The target is a TlpA family protein disulfide reductase from Fulvivirga.

Target sequence: MVLVSVACSTKEQANTPQIDIKTLSGESSTLEDYEGKVVFLNIWATWCAPCIKEMPSIEKLTELYGDDVEFLIASNEEVDKIIQFKEKKSFKLNFVQLQNTPESLGVFALPATFVFNRAGELAFEEKGSRNWYSEESKSQIKKIITDE

Starting minibinder sequence: DNNYREMYWQIRMKMPDGGGSIEINVEVNEGDKFDVEYDIDVPDGLENLSPAQRERLRRFVEAALEELDKQPRPSEKILRLRRELKEILRKLQ

The two are predicted to dock like this:
């Protein structure tokens, strides 16, 4: 008897890119691991001044919404470089390593932020730096949190 | 503070056989005006890039030009950047 393997994805494609992440300790994950949570994916680099400029406002946003939103502050750089930055700057942010190249995700400008709803669907995309703790930004994220 | 966006467009790649590095950096400030500051360091010998390297550079330059072309009344600095990027495309042919 010959068994035919059928790969079956339980997640329908709804404008969700394939995102591969490693924690700084080397544990792998994908967006599917965060199903049921809103995901705030921020793509940055240590050489990106506007990326770093917006981090304090992201940090404040994590204090406000960290129970409802998974914040992933993702750089494609070598893990040691990310760790050195984290230790030097003292931001309380969830720094992770992005396994994808930014261009493979259609990202050529940094910072880039993607917010996925609890169903894993892309709800919001922003190019460039922003004050993430402005009333507009807080309201925008809250609306995604409260949508069913 | 809440009124504009800042971003970096960057590509960096090494030339084959130690021929130096390609580096294009564009800092973009978008608010009441669209302002750029840029640094382009592209050595001679683009014909020596692999097909994959040529395509990667081409896609970056074309994407940057597309964004610059959206500006209805470009500054002289934007016009200079466009000319430099178009020259890179010409050399990639």
């Amino acid at each position: 008897m010959v068994l035919v393997s059928v790969a079956c994805s339980t997640k329908e494609q709804a404008n969700t890119p394939q995102i591969d992440i490693k924690t700084l300790s080397g544990e792998s994950s994908t967006l599917e691991d965060y199903e049921g949570k809103v995901v705030f994916l921020n793509i940055w680099a240590t050489w990106c001044a506007p990326c770093i400029k917006e981090m304090p406002s992201i940090e404040k946003l994590t204090e406000l919404y960290g129970d409802d939103v998974e914040f992933l502050i993702a750089s494609n750089e070598e893990v040691d470089k990310i760790i050195q930055f984290k230790e030097k700057k003292s931001f309380k942010l969830n720094f992770v390593q992005l396994q994808n190249t930014p261009e493979s995700l259609g990202v050529f400008a940094l910072p880039a932020t993607f917010v996925f709803n609890r169903a894993g669907e892309l709800a919001f995309e922003e190019k460039g730096s922003r004050n993430w703790y402005s009333e507009e930004s807080k309201s925008q994220i809250k609306k995604i949190i409260t949508d069913e | 503070d809440n009124n504009y966006r800042e971003m970096y467009w960057q590509i960096r790649m090494k030339m084959p056989d130690g021929g130096g590095s390609i580096e294009i950096n564009v800092e973009v400030n978008e608010g009441d005006k669209f302002d750029v500051e840029y640094d382009i360091d592209v050595p001679d010998g683009l014909e020596n890039l692999s097909p994959a390297q040529r395509e990667r550079l081409r896609r970056f330059v074309e994407a940057a030009l597309e964004e610059l072309d959206k500006q209805p009344r470009p500054s002289e600095k934007i016009l200079r950047l466009r000319r430099e990027l178009k020259e890179i495309l010409r050399k990639l042919q």

Every structure and every change in binding described here is a computational prediction that no measurement has confirmed.

Round 1. If we put tyrosine in place of the binder's Arg5, do we lose affinity?

Result: Yes, predicted affinity falls sharply. Arg5, on the binder's first strand, forms a salt bridge with the target's Glu126, which an uncharged tyrosine cannot do. The variant has no reliable modelled placement, so its contacts are unknown. The starting design remains the running best.

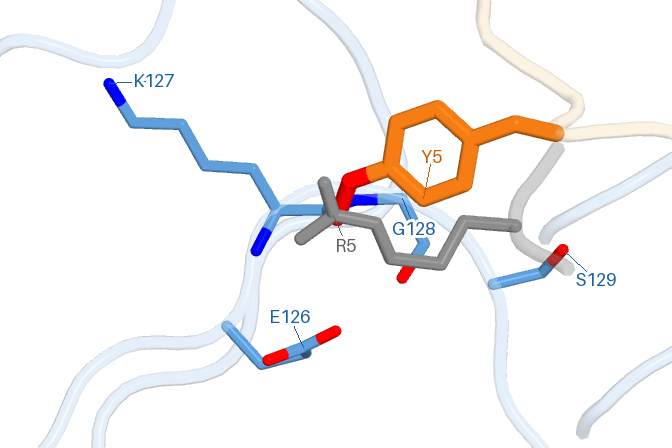
Tyrosine (orange) in place of Arg5 (gray), with target residues Glu126, Lys127, Gly128 and Ser129 (blue). These views use one predicted model apiece and draw its polar contacts as dashes; a bond that most other predictions lack is treated as absent in the text.

Round 2. Would tyrosine in place of Arg5, together with arginine in place of Gln10, disrupt binding?

Result: No, predicted binding looks undisturbed, and the running best stands. Tyr5 gives up the salt bridge but lies against the target's Gly128, Ser129 and Arg130, hydrogen bonding to Arg130. Arg10 rests on the target's Trp47, as Gln10 does. Being the only difference from round 1, Arg10 appears to offset the tyrosine's cost, though its contacts do not show how.

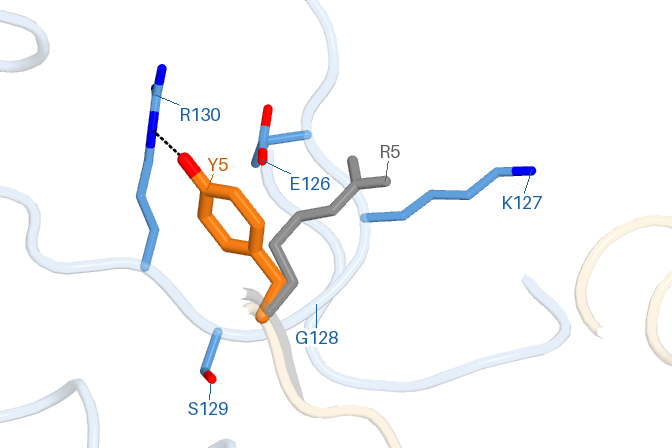
Tyrosine in place of Arg5, with target residues Glu126 through Arg130.

Round 3. How does valine in place of Arg5 rate as a modification?

Result: Harmful, most likely, according to the prediction. Valine touches the target's Gly128 but cannot pair with its Glu126. The binder's Glu6 also loses a hydrogen bond to the target's Ser129, and a new one from Gln10 to the target's Trp47 apparently fails to compensate.

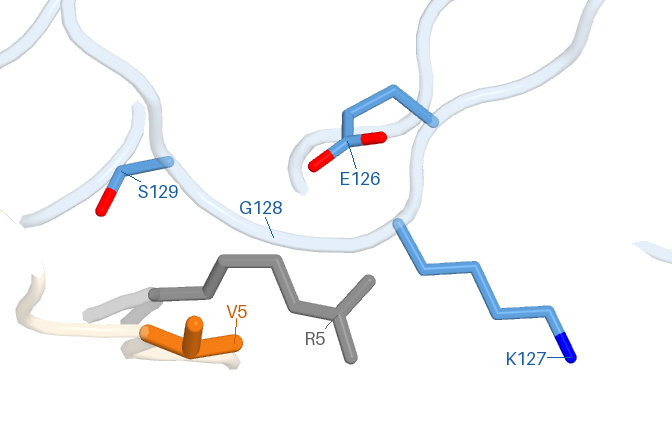
Valine in place of Arg5, with target residues Glu126 through Ser129.

Round 4. Does the variant with leucine in place of Glu6 bind more tightly than the running best?

Result: No; predicted binding is weaker. Leucine keeps this strand position against the target's Pro50 and Lys53 and preserves backbone pairing with its Ser129. The salt bridge to Lys53 goes, as do a further hydrogen bond to Ser129 and the bridge from binder Arg5 to target Glu126. These indirect losses may matter more than the missing charge.

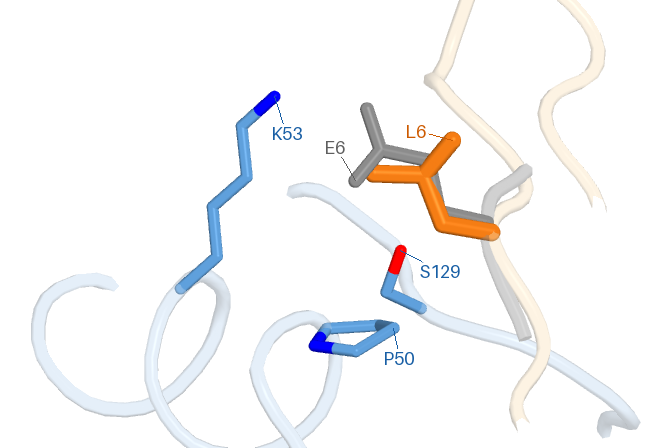
Leucine in place of Glu6, with target residues Pro50, Lys53 and Ser129.

Round 5. If we put isoleucine in place of Met7, do we lose affinity?

Result: Yes, computed affinity falls. From the middle of the strand, Met7 touches the target's Ala109 and Gly128. Isoleucine keeps Gly128 but trades Ala109 for the target's Lys127, suggesting that a shorter, branched side chain cannot span the surface as flexible methionine does.

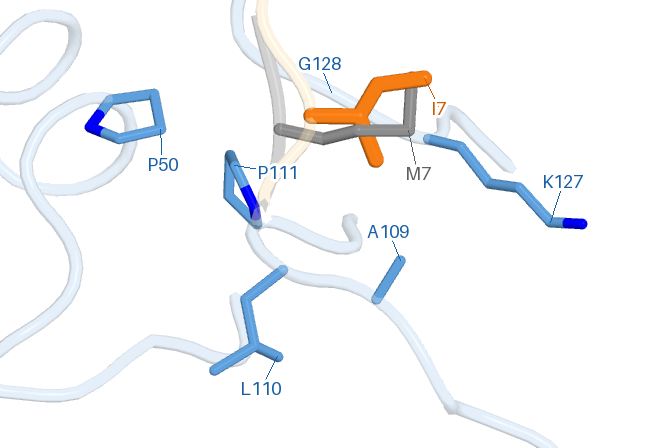
Isoleucine in place of Met7, with target residues including Ala109, Lys127 and Gly128.

Round 6. Would leucine in place of Phe60 disrupt binding?

Result: Yes, binding is predicted to be severely disrupted. Phe60, on the binder's first helix, sits against the target's Phe108. Leucine is also hydrophobic but may be a poor substitute for a broad aromatic ring. With no dependable model of the variant complex, that remains an inference.

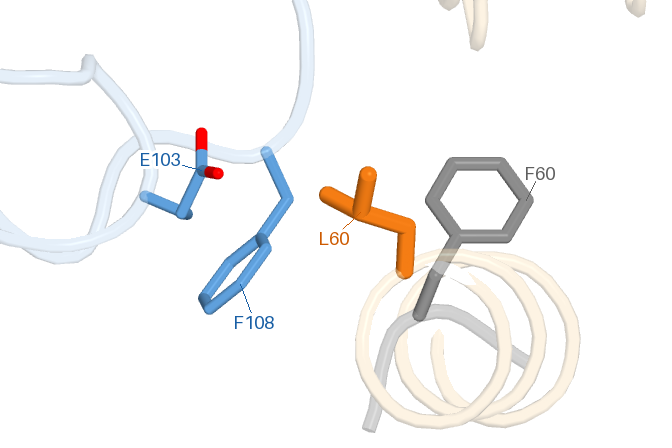
Leucine in place of Phe60, with target residues Glu103 and Phe108.

Round 7. How do leucine in place of Asp1 and glutamate in place of Arg56 rate together?

Result: Most likely neutral in the prediction, and neither is kept. Asp1, in the opening loop, only grazes the target's Asn131, and leucine finds no lasting contact. On the helix, Arg56 forms a salt bridge with the target's Glu103, whereas Glu56 sets a like charge against it. The contacts do not explain why this is tolerated.

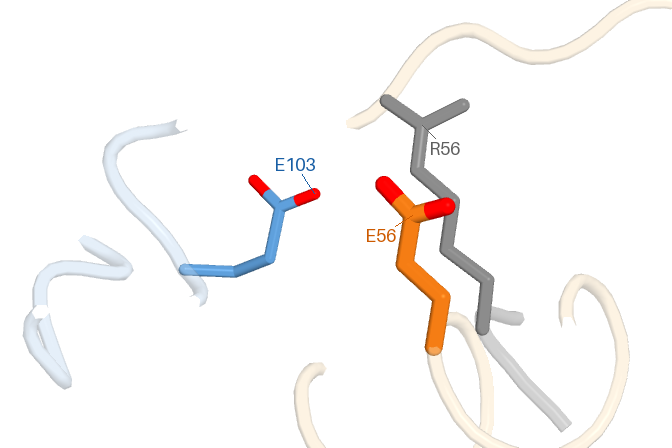
Glutamate in place of Arg56, with target residue Glu103.

Round 8. Does the variant with glutamate in place of Ala64 bind more tightly than the running best?

Result: No; predicted binding is far weaker. Ala64, on the first helix, just brushes the target's Phe108. The variant cannot be placed with confidence, but a larger, charged side chain plausibly fits badly beside that nonpolar ring.

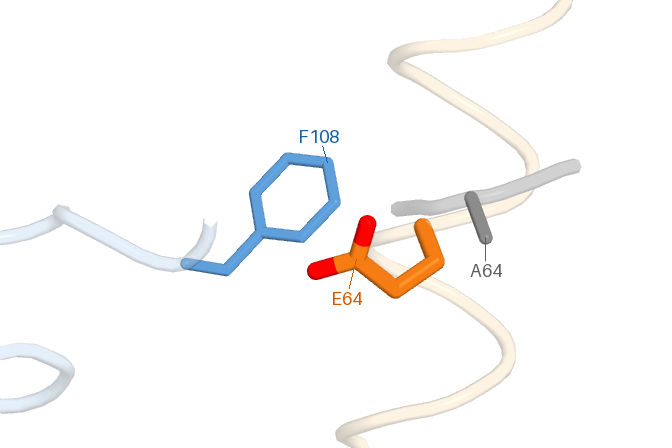
Glutamate in place of Ala64, overlaid on the earlier design's pose, with target residue Phe108.

Round 9. If we put leucine in place of Asp1 and lysine in place of Ala64, do we lose affinity?

Result: Yes, predicted affinity drops steeply. The original residues make only glancing contact, with the target's Asn131 and Phe108 respectively, and no trustworthy arrangement emerges for the variant. Neither substitution is tested alone, but rounds 7 and 8 cast suspicion on position 64, which may have no room for a long side chain of either charge.

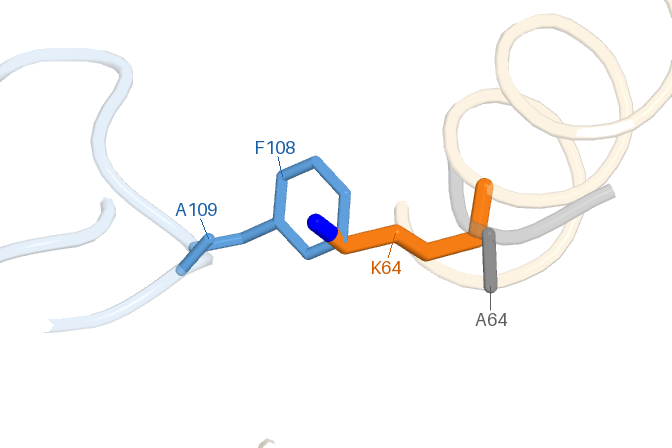
Lysine in place of Ala64, overlaid on the earlier design's pose, with target residues Phe108 and Ala109.

Round 10. Would isoleucine in place of Trp9, with tyrosine in place of Gln10, disrupt binding?

Result: Yes, modelled binding suffers greatly. On the strand, Trp9 covers the target's Phe108 and Ala109, while Gln10 meets its Trp47. Losing a ring at one position or adding one at the other could be responsible, and the variant's placement is too uncertain to tell.

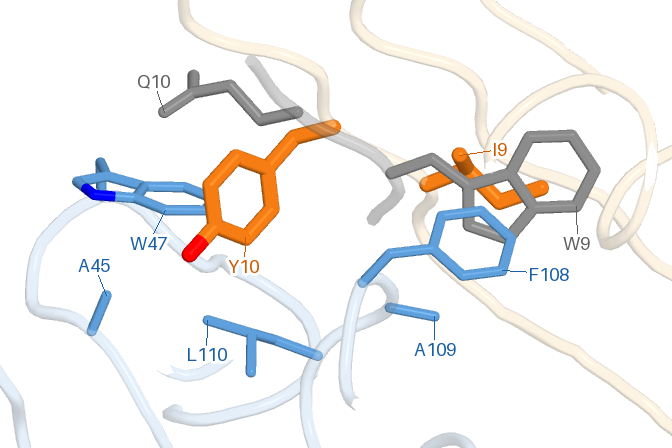
Isoleucine in place of Trp9 and tyrosine in place of Gln10, overlaid on the earlier design's pose, with target residues including Trp47, Phe108 and Ala109.

Round 11. How does tryptophan in place of Glu6 rate?

Result: Neutral, most likely, as computed, so it is not carried forward. Tryptophan loses the salt bridge but spreads over the target's Ala49, Pro50 and Lys53 and preserves the hydrogen bonding to its Ser129. Elsewhere, binder Asn3 bonds to the backbone of target Asn131, while binder Lys70 nears the like-charged target Lys127. Gains and losses may cancel.

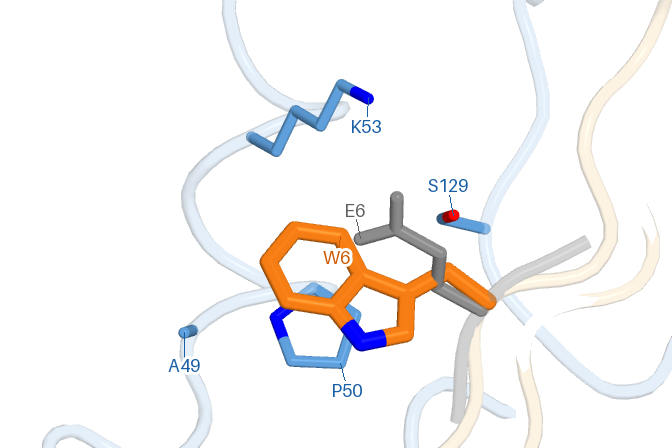
Tryptophan in place of Glu6, with target residues Ala49, Pro50, Lys53 and Ser129.

Round 12. Does the variant with threonine in place of Glu6 bind more tightly than the running best?

Result: No, predicted binding is essentially unchanged, and Glu6 stays. Threonine leaves the target's Lys53 but keeps its Pro50 contact and Ser129 hydrogen bonds; binder Lys70 again approaches target Lys127. Of the replacements here, only leucine loses a Ser129 bond and only leucine fares worse, suggesting that backbone bonding matters more than this salt bridge.

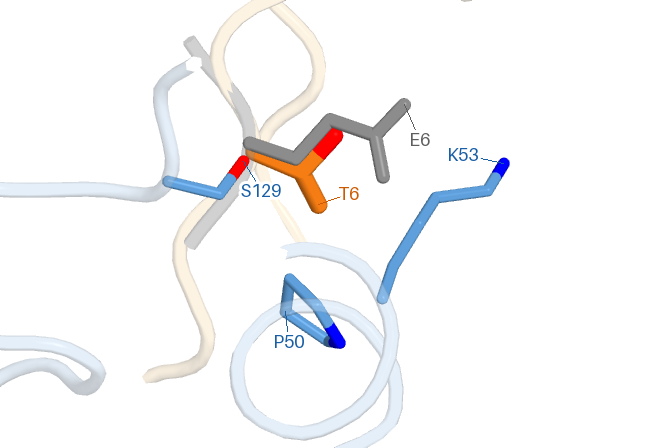
Threonine in place of Glu6, with target residues Pro50, Lys53 and Ser129.

Round 13. If we put phenylalanine in place of Trp9, do we lose affinity?

Result: No, we are predicted to gain it, and this variant becomes the running best. Phenylalanine lies against the target's Phe108 and Ala109 just as tryptophan does, so the contacts alone do not explain the gain. The smaller ring may fit more comfortably while remaining aromatic.

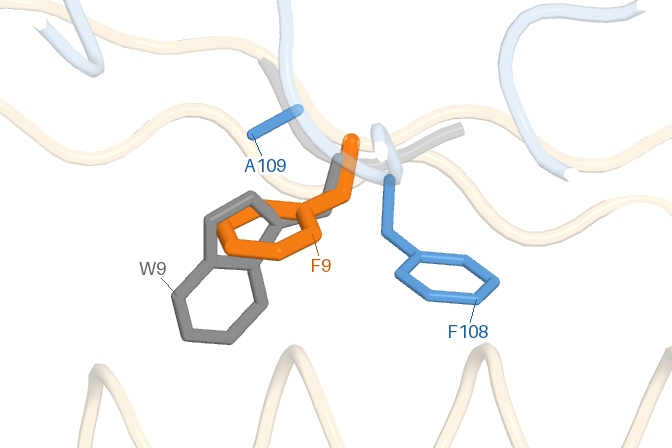
Phenylalanine in place of Trp9, with target residues Phe108 and Ala109.

Round 14. Would glutamine in place of Tyr8 disrupt binding?

Result: No, it enhances predicted binding and joins Phe9 in the running best. Both tyrosine and glutamine touch the target's Trp47 and pair backbones with its Leu110. Glutamine also contacts the target's Cys48 and Pro50 and hydrogen bonds to the backbone of its Trp47 and Ala49. A slim amide probably suits this loop's polar backbone better than a bulky ring.

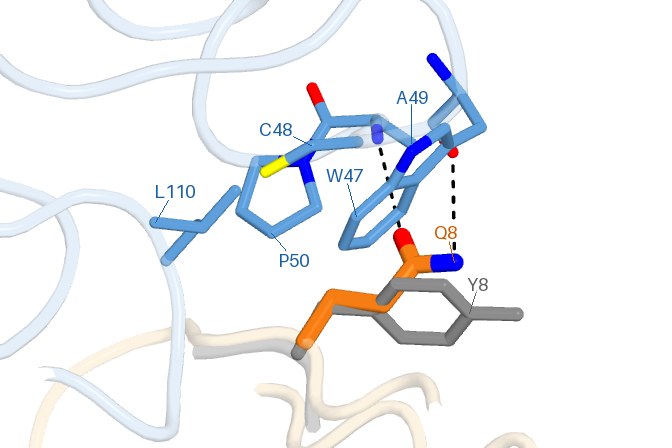
Glutamine in place of Tyr8, with target residues Trp47, Cys48, Ala49, Pro50 and Leu110.

Round 15. How does histidine in place of Phe60 rate?

Result: Harmful, most likely, by prediction. In the running best, Phe60 only skims the target's Phe108. Histidine contacts that ring and hydrogen bonds to the target's Glu103, but the binder sits differently. As leucine also fares badly, phenylalanine may help position the helix.

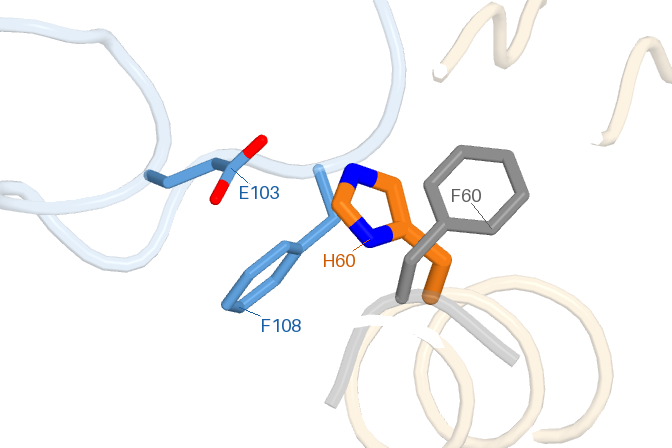
Histidine in place of Phe60, with target residues Glu103 and Phe108.

Round 16. Does the variant with aspartate in place of Tyr4 and arginine in place of Gln10 bind more tightly than the running best?

Result: Yes, it is predicted to bind more tightly, and both substitutions are kept. Tyr4, in the loop before the strand, has no stable target contact, whereas Asp4 makes a backbone hydrogen bond with the target's Ser129. Arg10 retains the contact with the target's Trp47, where a positive charge could favor the aromatic face. Round 2 hints that arginine helps, but the contributions are not separated here.

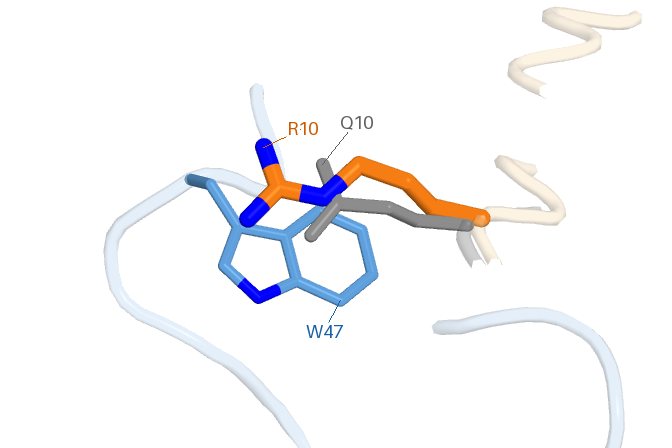
Arginine in place of Gln10, with target residue Trp47.

The best design overall carries Asp4, Gln8, Phe9 and Arg10. It has a confidently modelled interface and is predicted to bind far better than the start.

Final sequence: DNNDREMQFRIRMKMPDGGGSIEINVEVNEGDKFDVEYDIDVPDGLENLSPAQRERLRRFVEAALEELDKQPRPSEKILRLRRELKEILRKLQ

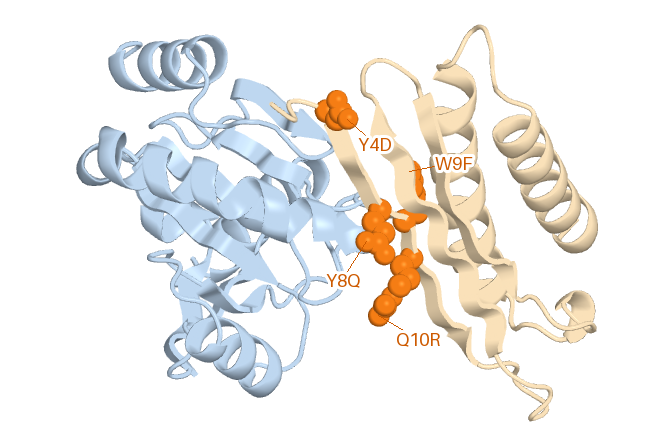
The whole final complex, with the target pale blue, the binder pale orange and side chains that differ from the start as orange spheres.

What does this target want from a binder?

The predictions favor a strand whose backbone pairs with the target's Ser129 and Leu110 through binder positions 6 and 8. Along it, they favor flexible methionine at 7, glutamine at 8 beside the target's Trp47 and Pro50, and phenylalanine at 9 against its Phe108 and Ala109. Gln8's side-chain hydrogen bonds are absent from the final model, so its fit may matter as much as its polarity. Aspartate at 4 and arginine at 10 are favored as a pair.

Arginine is preferred at 5, although in the final model it bonds to the backbone of the target's Lys127 instead of bridging to Glu126. Position 6 accepts glutamate, threonine or tryptophan, all of which preserve the Ser129 bonding.

On the helix, the predictions favor phenylalanine at 60 and a small alanine at 64, near the target's Phe108, while the salt bridge from Arg56 appears dispensable. They disfavor long, charged residues at 64, leucine or histidine at 60, isoleucine at 7, leucine at 6, valine or tyrosine alone at 5, and isoleucine at 9 combined with tyrosine at 10.